How does an antibody grip a surface where charged and oily chemistry sit side by side? Our site, on a bacterial DUF192 domain-containing protein, sets a helix bearing glutamates beside loops and strands rich in aromatic rings. Covering it means displacing water from both kinds of group, and each asks for something different in return.

The structures and binding effects that follow are plausible, but all are computed and none measured.

Here is the target: MLPTVKLGDQEVKLEVASSSEEIEHGLMYRTSMPETQGMVFLFHPHRPVAFWMYHTLISLDMLFVRDGKIVKICKQVPPCKSEDTSKCPTYPAESTIDVSEVIEVNGGYCDRHGVKEGDSVQFDFPSK

And here is our starting antibody Fv: VH: EVQLQESGAELVRPGTSVKMSCKAAGYSFRDLIFGWVKQRPGHGLEWIGDIDLFLGTINYNEKFKGKATLTADTSSSTAYMQLSSLTSEDSALYYCARILVGRQSLRMYWGQGTLVTVSA VL: DIVMTQSPASLSASVGETVTITCRASENINNILTWYQQKQGKSPQLLVYNANFLEEGVPSRFSGSGSGTQFSLKINSLQPEDFGSYYCQHFKKKPYTFGTGTKLEIK

A model of the two together, with the target as the first chain:
């Protein structure tokens, strides 16, 4: 049973990436994802992160979360298919950001559903 | 876990070519990136280049253009490096490495190395 | 090309000591810095990636830090198996160059 989070006007089911292998794999190689599905990356304890789109094939919104709040949104982040990895931007731009979670959803989700920086998030992890 | 098996040591003459292999196990070969590294005493570790089988791209360090040729054979799950026009400067330990692409990083895992000795 | 410089080039220490090895990049590489350990006669082994992520199975006495152009690898309470050579490498842009190396020897 996947955890959920309300993001704007929709409940989103989240695949969970918590191990180092799951976090680094993320949503790479996916060719599509349902509108109300995404992934949560867990960084417990919190740490500085930066993501890129090398080998990621779908456009994503990246939501950087700290202390139950969205502190940064990178919207409509495009795939990077460059053969020169130095041309793949990292997100956030030119820096890292200290987060407890990162949420990824389809690119444009935040604009379609009214998700903004500063919004609170509460994950509904299923009990065992 | 990444497991690579490189071909065995080579003793070759100057002016010839050598082709070494690197067989990957336990992964989909088409999603792999292979890097190649030269190690000599006094020169440390030198990046030769990489072949990205997912994107279908090959990149060489400028220092090795014309010296090294990188190829791969998906039917045998094997990456290759050929060194041409060998000189004594090419005597070295050559590593293949599997490069794991991640959402934040590239992580590199090394084979055991192939020793090439160029001797008249 | 990005030039990676390590210091010290060699270091003698006793079991139980804490040591720090540094790596300097000639230009900003963000946090895209990797540390390897190479024991005599063996291939390099990944210790730390992205400056401070510890590879699975690496003892917690190893830790990495830094960003931009200045990076450190710290080894707390040295064990006999920690002696060998240490290299940094960046993955910011090609070619993915290596540091000059640090040899850690038992005193």
């Amino acid at each position: 049973m996947l955890p959920t989070v309300k993001l704007g006007d929709q409940e989103v089911k989240l695949e969970v990436a918590s191990s180092s292998e799951e976090i680094e794999h993320g949503l790479m190689y996916r060719t599509s994802m349902p509108e109300t599905q995404g992934m949560v990356f867990l960084f417990h304890p919190h740490r500085p992160v930066a993501f890129w789109m090398y080998h990621t094939l779908i456009s994503l919104d990246m939501l950087f979360v700290r202390d139950g709040k969205i502190v940064k949104i990178c919207k409509q982040v495009p795939p990077c298919k460059s053969e020169d990895t130095s041309k793949c931007p990292t997100y956030p731009a030119e820096s890292t950001i200290d987060v407890s979670e990162v949420i990824e959803v389809n690119g444009g989700y935040c604009d379609r559903h009214g998700v903004k920086e500063g919004d609170s998030v509460q994950f509904d992890f299923p009990s065992k | 876990e990444v497991q690579l098996q490189e071909s065995g040591a080579e003793l070759v003459r100057p002016g010839t070519s050598v082709k070494m292999s690197c067989k990957a196990a336990g992964y989909s070969f088409r999603d792999l990136i292979f890097g190649w590294v030269k190690q000599r005493p006094g020169h440390g570790l030198e990046w030769i280049g990489d072949i990205d089988l997912f994107l279908g791209t090959i990149n060489y360090n400028e220092k090795f253009k014309g010296k090294a040729t990188l190829t791969a054979d998906t039917s045998s799950s094997t990456a290759y490096m050929q060194l041409s026009s060998l000189t004594s400067e090419d005597s070295a330990l050559y590593y293949c490495a599997r490069i794991l692409v991640g959402r934040q990083s590239l992580r590199m895992y090394w084979g055991q190395g192939t020793l090439v000795t160029v001797s008249a | 090309d990005i030039v990676m410089t390590q210091s010290p080039a060699s270091l003698s220490a006793s079991v139980g000591e804490t040591v720090t090895i540094t790596c300097r990049a000639s230009e900003n590489i963000n946090n895209i810095l990797t540390w390897y350990q190479q024991k005599q006669g063996k291939s390099p082994q990944l210790l730390v990636y992205n400056a401070n992520f510890l590879e699975e199975g690496v003892p917690s006495r190893f830790s990495g830090s830094g960003s931009g152009t200045q990076f450190s690898l710290k080894i707390n309470s040295l064990q006999p198996e920690d002696f060998g050579s240490y290299y940094c490498q960046h993955f910011k842009k090609k070619p993915y160059t290596f540091g000059t190396g640090t040899k850690l020897e038992i005193k």

Numbering runs sequentially along each chain. Antibody residues are labelled heavy or light, and all others belong to the target.

## Variant 1: heavy F54→I

The predicted effect on affinity of heavy F54→I is strongly detrimental. In the starting design, this CDR-H2 phenylalanine rests against the target's Y29, H55 and L57. With isoleucine, the antibody cannot be placed reliably, so we have no new contacts to inspect. Perhaps a small, branched side chain cannot cover that patch as a flat ring does. We keep phenylalanine.

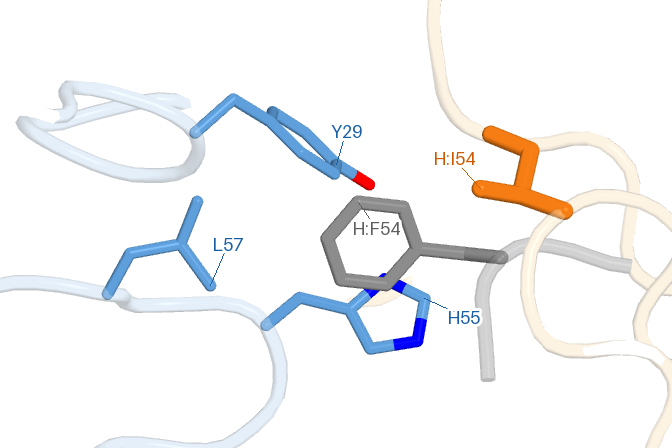
Heavy F54→I laid onto the earlier pose, with the old side chain gray, the new one orange, and target Y29, H55 and L57 blue. Here and below, any dashes link polar atoms that lie close in one sampled model; only those that persist from model to model count as bonds in the text.

## Variant 2: heavy I33→V

Heavy I33→V appears, in the prediction, to improve binding. Isoleucine in CDR-H1 leans on target H55, whereas valine, one carbon smaller, only grazes it. Heavy V101 also loses its contact with M28. These losses do not explain the gain, but valine carries forward into the best design so far.

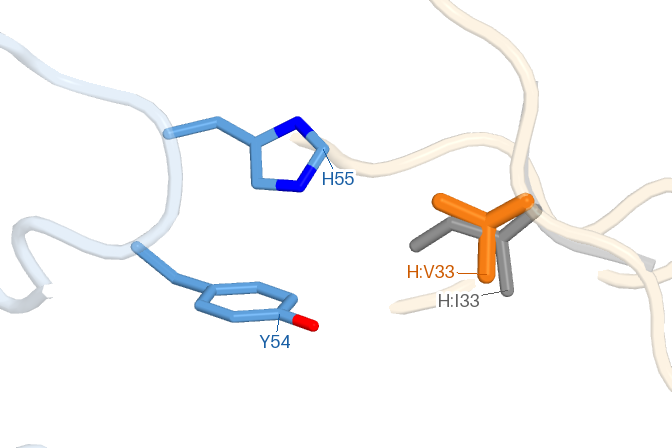
Heavy I33→V beside target Y54 and H55.

## Variant 3: heavy L106→D

Put simply, heavy L106→D is predicted to make this binder stick far less tightly. The CDR-H3 leucine lies against both W52 and Y54, while aspartate keeps only W52. A charge probably pays dearly for shedding water beside these rings. New contacts elsewhere, from heavy F29 to H25 and Y29 and from heavy L32 to Y29, do not compensate. Leucine stays.

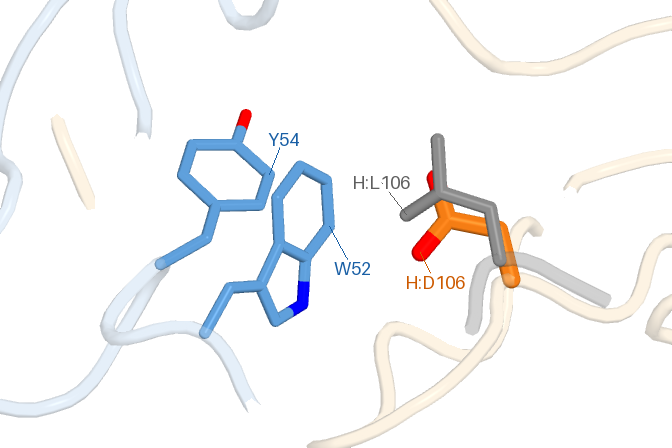
Heavy L106→D beside target W52 and Y54.

## Variant 4: heavy G102→P + heavy R107→F

Following heavy G102→P + heavy R107→F, the binder is expected to bind much more weakly. Beforehand, the glycine backbone hydrogen-bonds to W52 and the arginine just brushes E24. Afterwards, no dependable bound arrangement emerges. Proline restricts the backbone and lacks an amide hydrogen, so it may distort CDR-H3, but we cannot separate that from the loss of arginine. Neither change is kept.

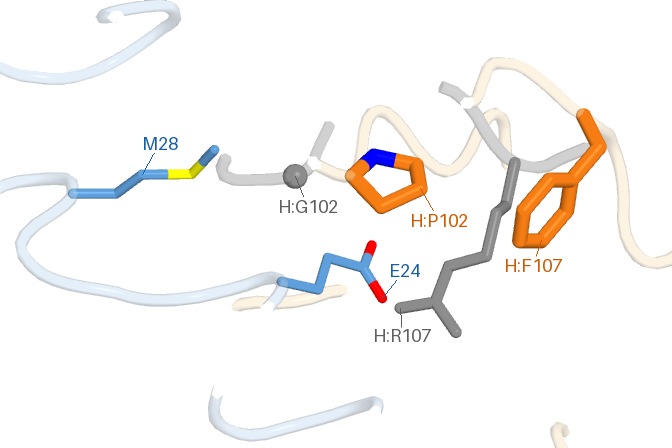
Heavy G102→P + heavy R107→F with target E24 and M28.

## Variant 5: heavy L106→I

For heavy L106→I, the computed effect on affinity is detrimental. Isoleucine holds on to W52 but trades Y54 for T85. Meanwhile, light Y96 loses its hydrogen bond to T85, and heavy N59 gains one to E83. Since isoleucine is as oily as leucine, shape seems to matter here too. We stay with leucine.

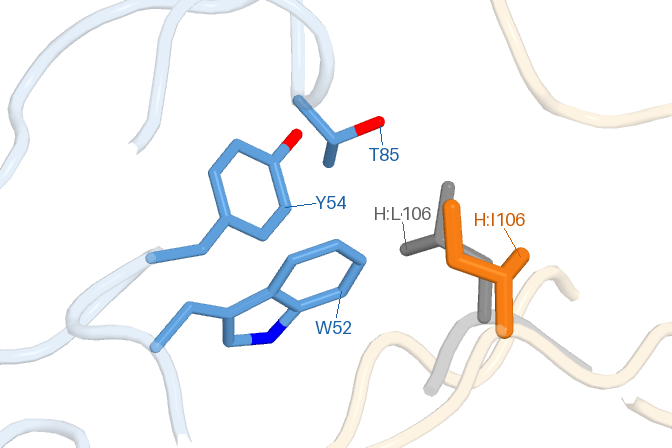
Heavy L106→I among target W52, Y54 and T85.

## Variant 6: heavy D52→H

Heavy D52→H appears to impair modelled binding severely. This CDR-H2 aspartate hydrogen-bonds to Y54 and H55, whereas histidine merely skims Y54 and E83. Nearby, heavy F54 comes away from Y29, H55 and L57, suggesting that the bulkier ring dislodges the loop. Contacts form elsewhere, including heavy V101 with T85, but they do not rescue the variant, and we drop it.

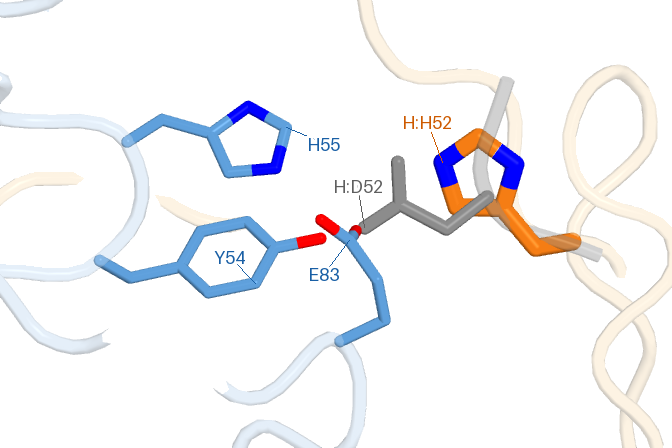
Heavy D52→H with target Y54, H55 and E83.

## Variant 7: heavy N59→R

Put simply, heavy N59→R is predicted to leave the binder sticking about as before. Asparagine in CDR-H2 hydrogen-bonds to the backbone of E83, and arginine makes only a glancing contact with that residue. An opposite charge nearby does not guarantee a salt bridge. The best design so far keeps asparagine.

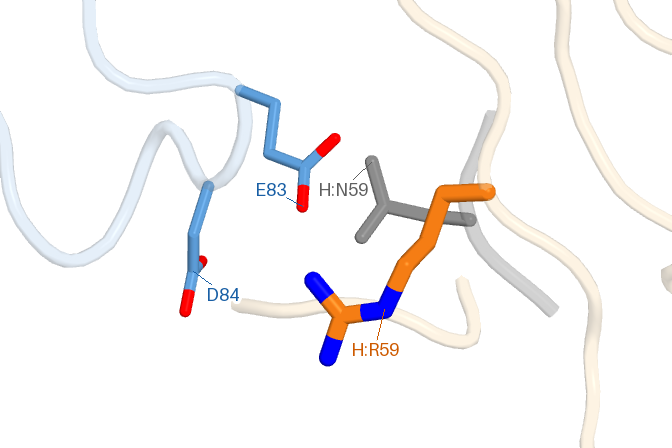
Heavy N59→R near target E83 and D84.

## Variant 8: heavy Q104→M

Following heavy Q104→M, the binder is computed to bind more strongly. Glutamine in CDR-H3 touches E24 and F51, and hydrogen-bonds to E24 through both side chain and backbone. Methionine retains the backbone bond and settles against F43, V49 and F51. Covering this hydrophobic patch with a flexible, nonpolar chain seems to be worth more than the polar bond given up. Methionine carries forward.

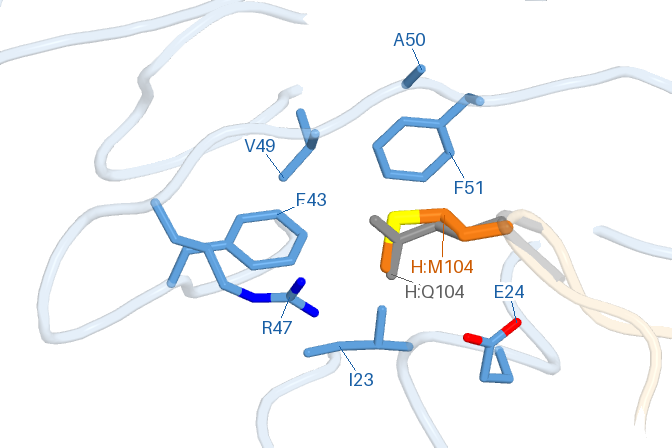
Heavy Q104→M with target residues including E24, F43, V49 and F51.

## Variant 9: heavy M104→R

The expected effect on affinity of heavy M104→R is detrimental. Arginine preserves the backbone bond and the F51 contact, and even forms a salt bridge with E24, but it abandons F43 and V49. Both glutamine and arginine thus engage the glutamate, and both trail methionine, which points to the oily patch as the better partner. We keep methionine.

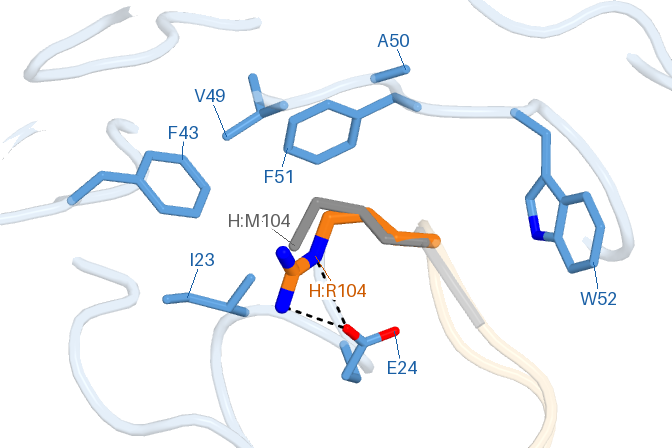
Heavy M104→R with target residues including E24, F43, V49 and F51.

## Variant 10: heavy D52→N

Heavy D52→N appears to have essentially no effect on predicted binding. Asparagine reproduces the hydrogen bonds to Y54 and H55, although heavy L55 slips off H55. Set beside the histidine result, this suggests that compact shape matters more here than negative charge. Aspartate remains.

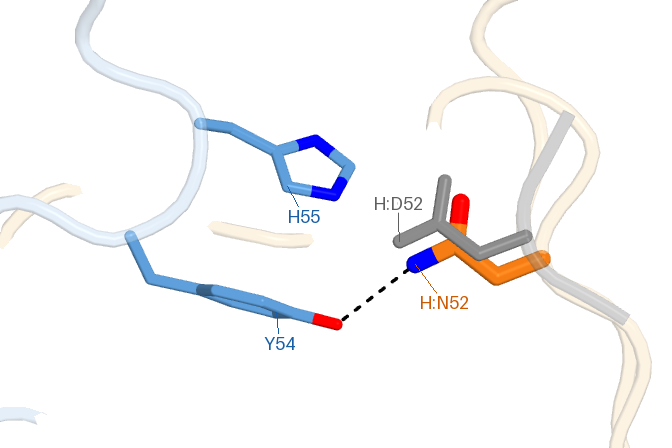
Heavy D52→N beside target Y54 and H55.

## Variant 11: heavy D31→Y + heavy L55→F

Put simply, heavy D31→Y + heavy L55→F is predicted to make the binder stick more tightly. In CDR-H1, an aspartate with no lasting contact becomes a tyrosine lying against H25 and Y29. In CDR-H2, leucine touches Y54, H55 and K81, while its phenylalanine replacement covers Y29, H55 and L57.

The neighbours rearrange as well. Heavy Y27 now meets E21 and hydrogen-bonds to H25, and heavy R98 forms a salt bridge with E21. In exchange, heavy D52 loses its bonds to Y54 and H55, and heavy F54 leaves H55. Gathering rings around target Y29 plausibly helps, though neither change can take the credit alone. Both carry forward.

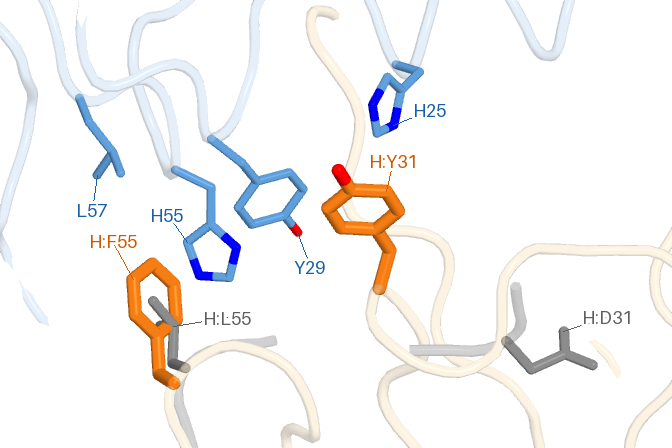
Heavy D31→Y + heavy L55→F, with the old binder laid onto the new pose, beside target H25, Y29, H55 and L57.

## Variant 12: heavy R98→D

Following heavy R98→D, the binder is expected to bind more weakly. The salt bridge from the base of CDR-H3 to E21 disappears, and aspartate finds no stable partner. Heavy Y27 releases E21 and H25, and heavy Y31 releases H25, perhaps because like charges push this edge away. Heavy D52 and heavy F54 regain their lost contacts, but that is not enough. Arginine stays.

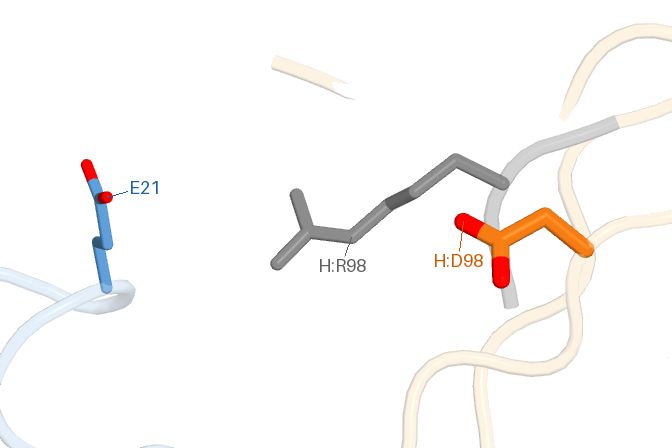
Heavy R98→D near target E21.

## Variant 13: heavy Y27→L + heavy R107→D

For heavy Y27→L + heavy R107→D, the modelled effect on affinity is strongly detrimental. In the best design so far, the tyrosine engages E21 and H25, and the arginine forms a salt bridge with E24. The variant yields no trustworthy complex. Repulsion from E24 and loss of the tyrosine's hydrogen bond are both possible causes. We keep neither change.

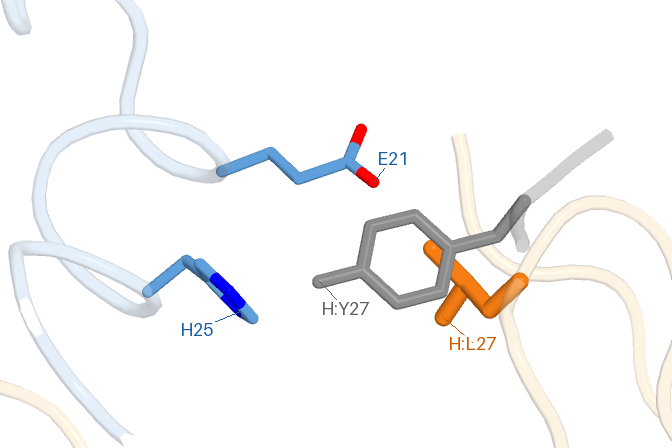
Heavy Y27→L near target E21 and H25.

## Variant 14: heavy Y27→F + light K92→W

Heavy Y27→F + light K92→W appears to impair computed binding. Phenylalanine lacks the hydroxyl for bonding to H25 and has no persistent target contact. In CDR-L3, tryptophan still touches S86 and makes backbone bonds to T85 and S86, but forfeits lysine's salt bridge with D84.

The bridge from heavy R98 to E21 also goes, and gains such as heavy L106 meeting Y54 do not offset the losses. Either change could be responsible, and both are set aside.

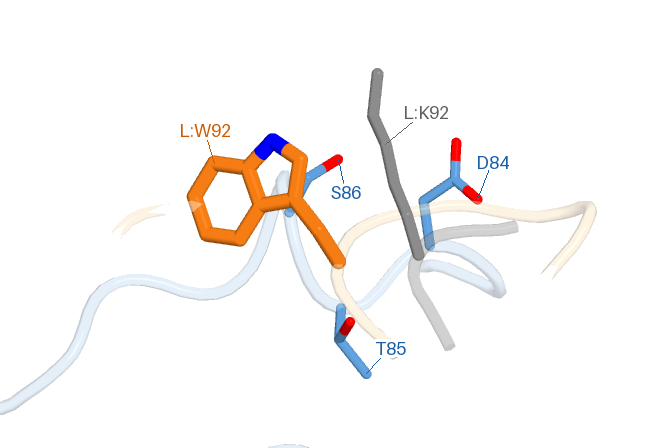
Light K92→W beside target D84, T85 and S86.

## What this target wants

The best design overall combines heavy D31→Y + heavy I33→V + heavy L55→F + heavy Q104→M. It is predicted to bind far better than the start, with a confidently modelled interface.

Here is its sequence: VH: EVQLQESGAELVRPGTSVKMSCKAAGYSFRYLVFGWVKQRPGHGLEWIGDIDLFFGTINYNEKFKGKATLTADTSSSTAYMQLSSLTSEDSALYYCARILVGRMSLRMYWGQGTLVTVSA VL: DIVMTQSPASLSASVGETVTITCRASENINNILTWYQQKQGKSPQLLVYNANFLEEGVPSRFSGSGSGTQFSLKINSLQPEDFGSYYCQHFKKKPYTFGTGTKLEIK

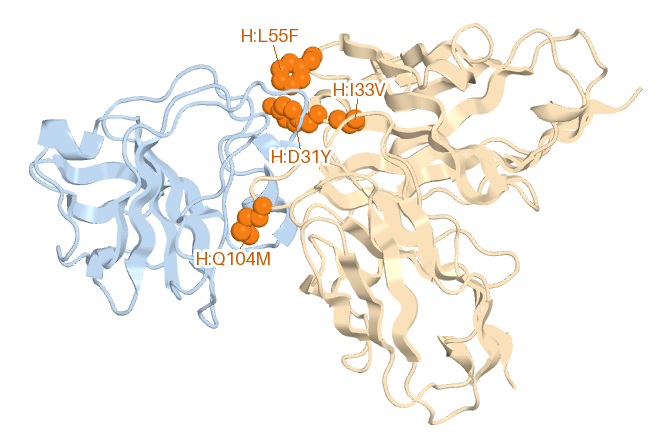
The final complex, with the target pale blue, the binder pale orange, and side chains that differ from the start as orange spheres.

The predictions favor an interface centred on CDR-H3. Heavy G102 and heavy R103 hydrogen-bond to W52, and that arginine also pairs with target E104. Around them, the preference is for flexible, nonpolar methionine at heavy 104, against F43, V49 and F51, and leucine at heavy 106, against W52.

On the aromatic patch, they favor rings at heavy 31, 54 and 55 around Y29, with valine at heavy 33 and compact aspartate or asparagine at heavy 52. Heavy Y27 bonds to H25, while heavy R98, heavy R107 and light K92 answer the acids E21, E24 and D84, respectively. Of these four, only heavy R98 is tested alone.

They argue against aspartate at heavy 98 or 106, isoleucine at heavy 54 or 106, histidine at heavy 52, and giving up hydrophobic coverage at heavy 104 for the sake of a salt bridge.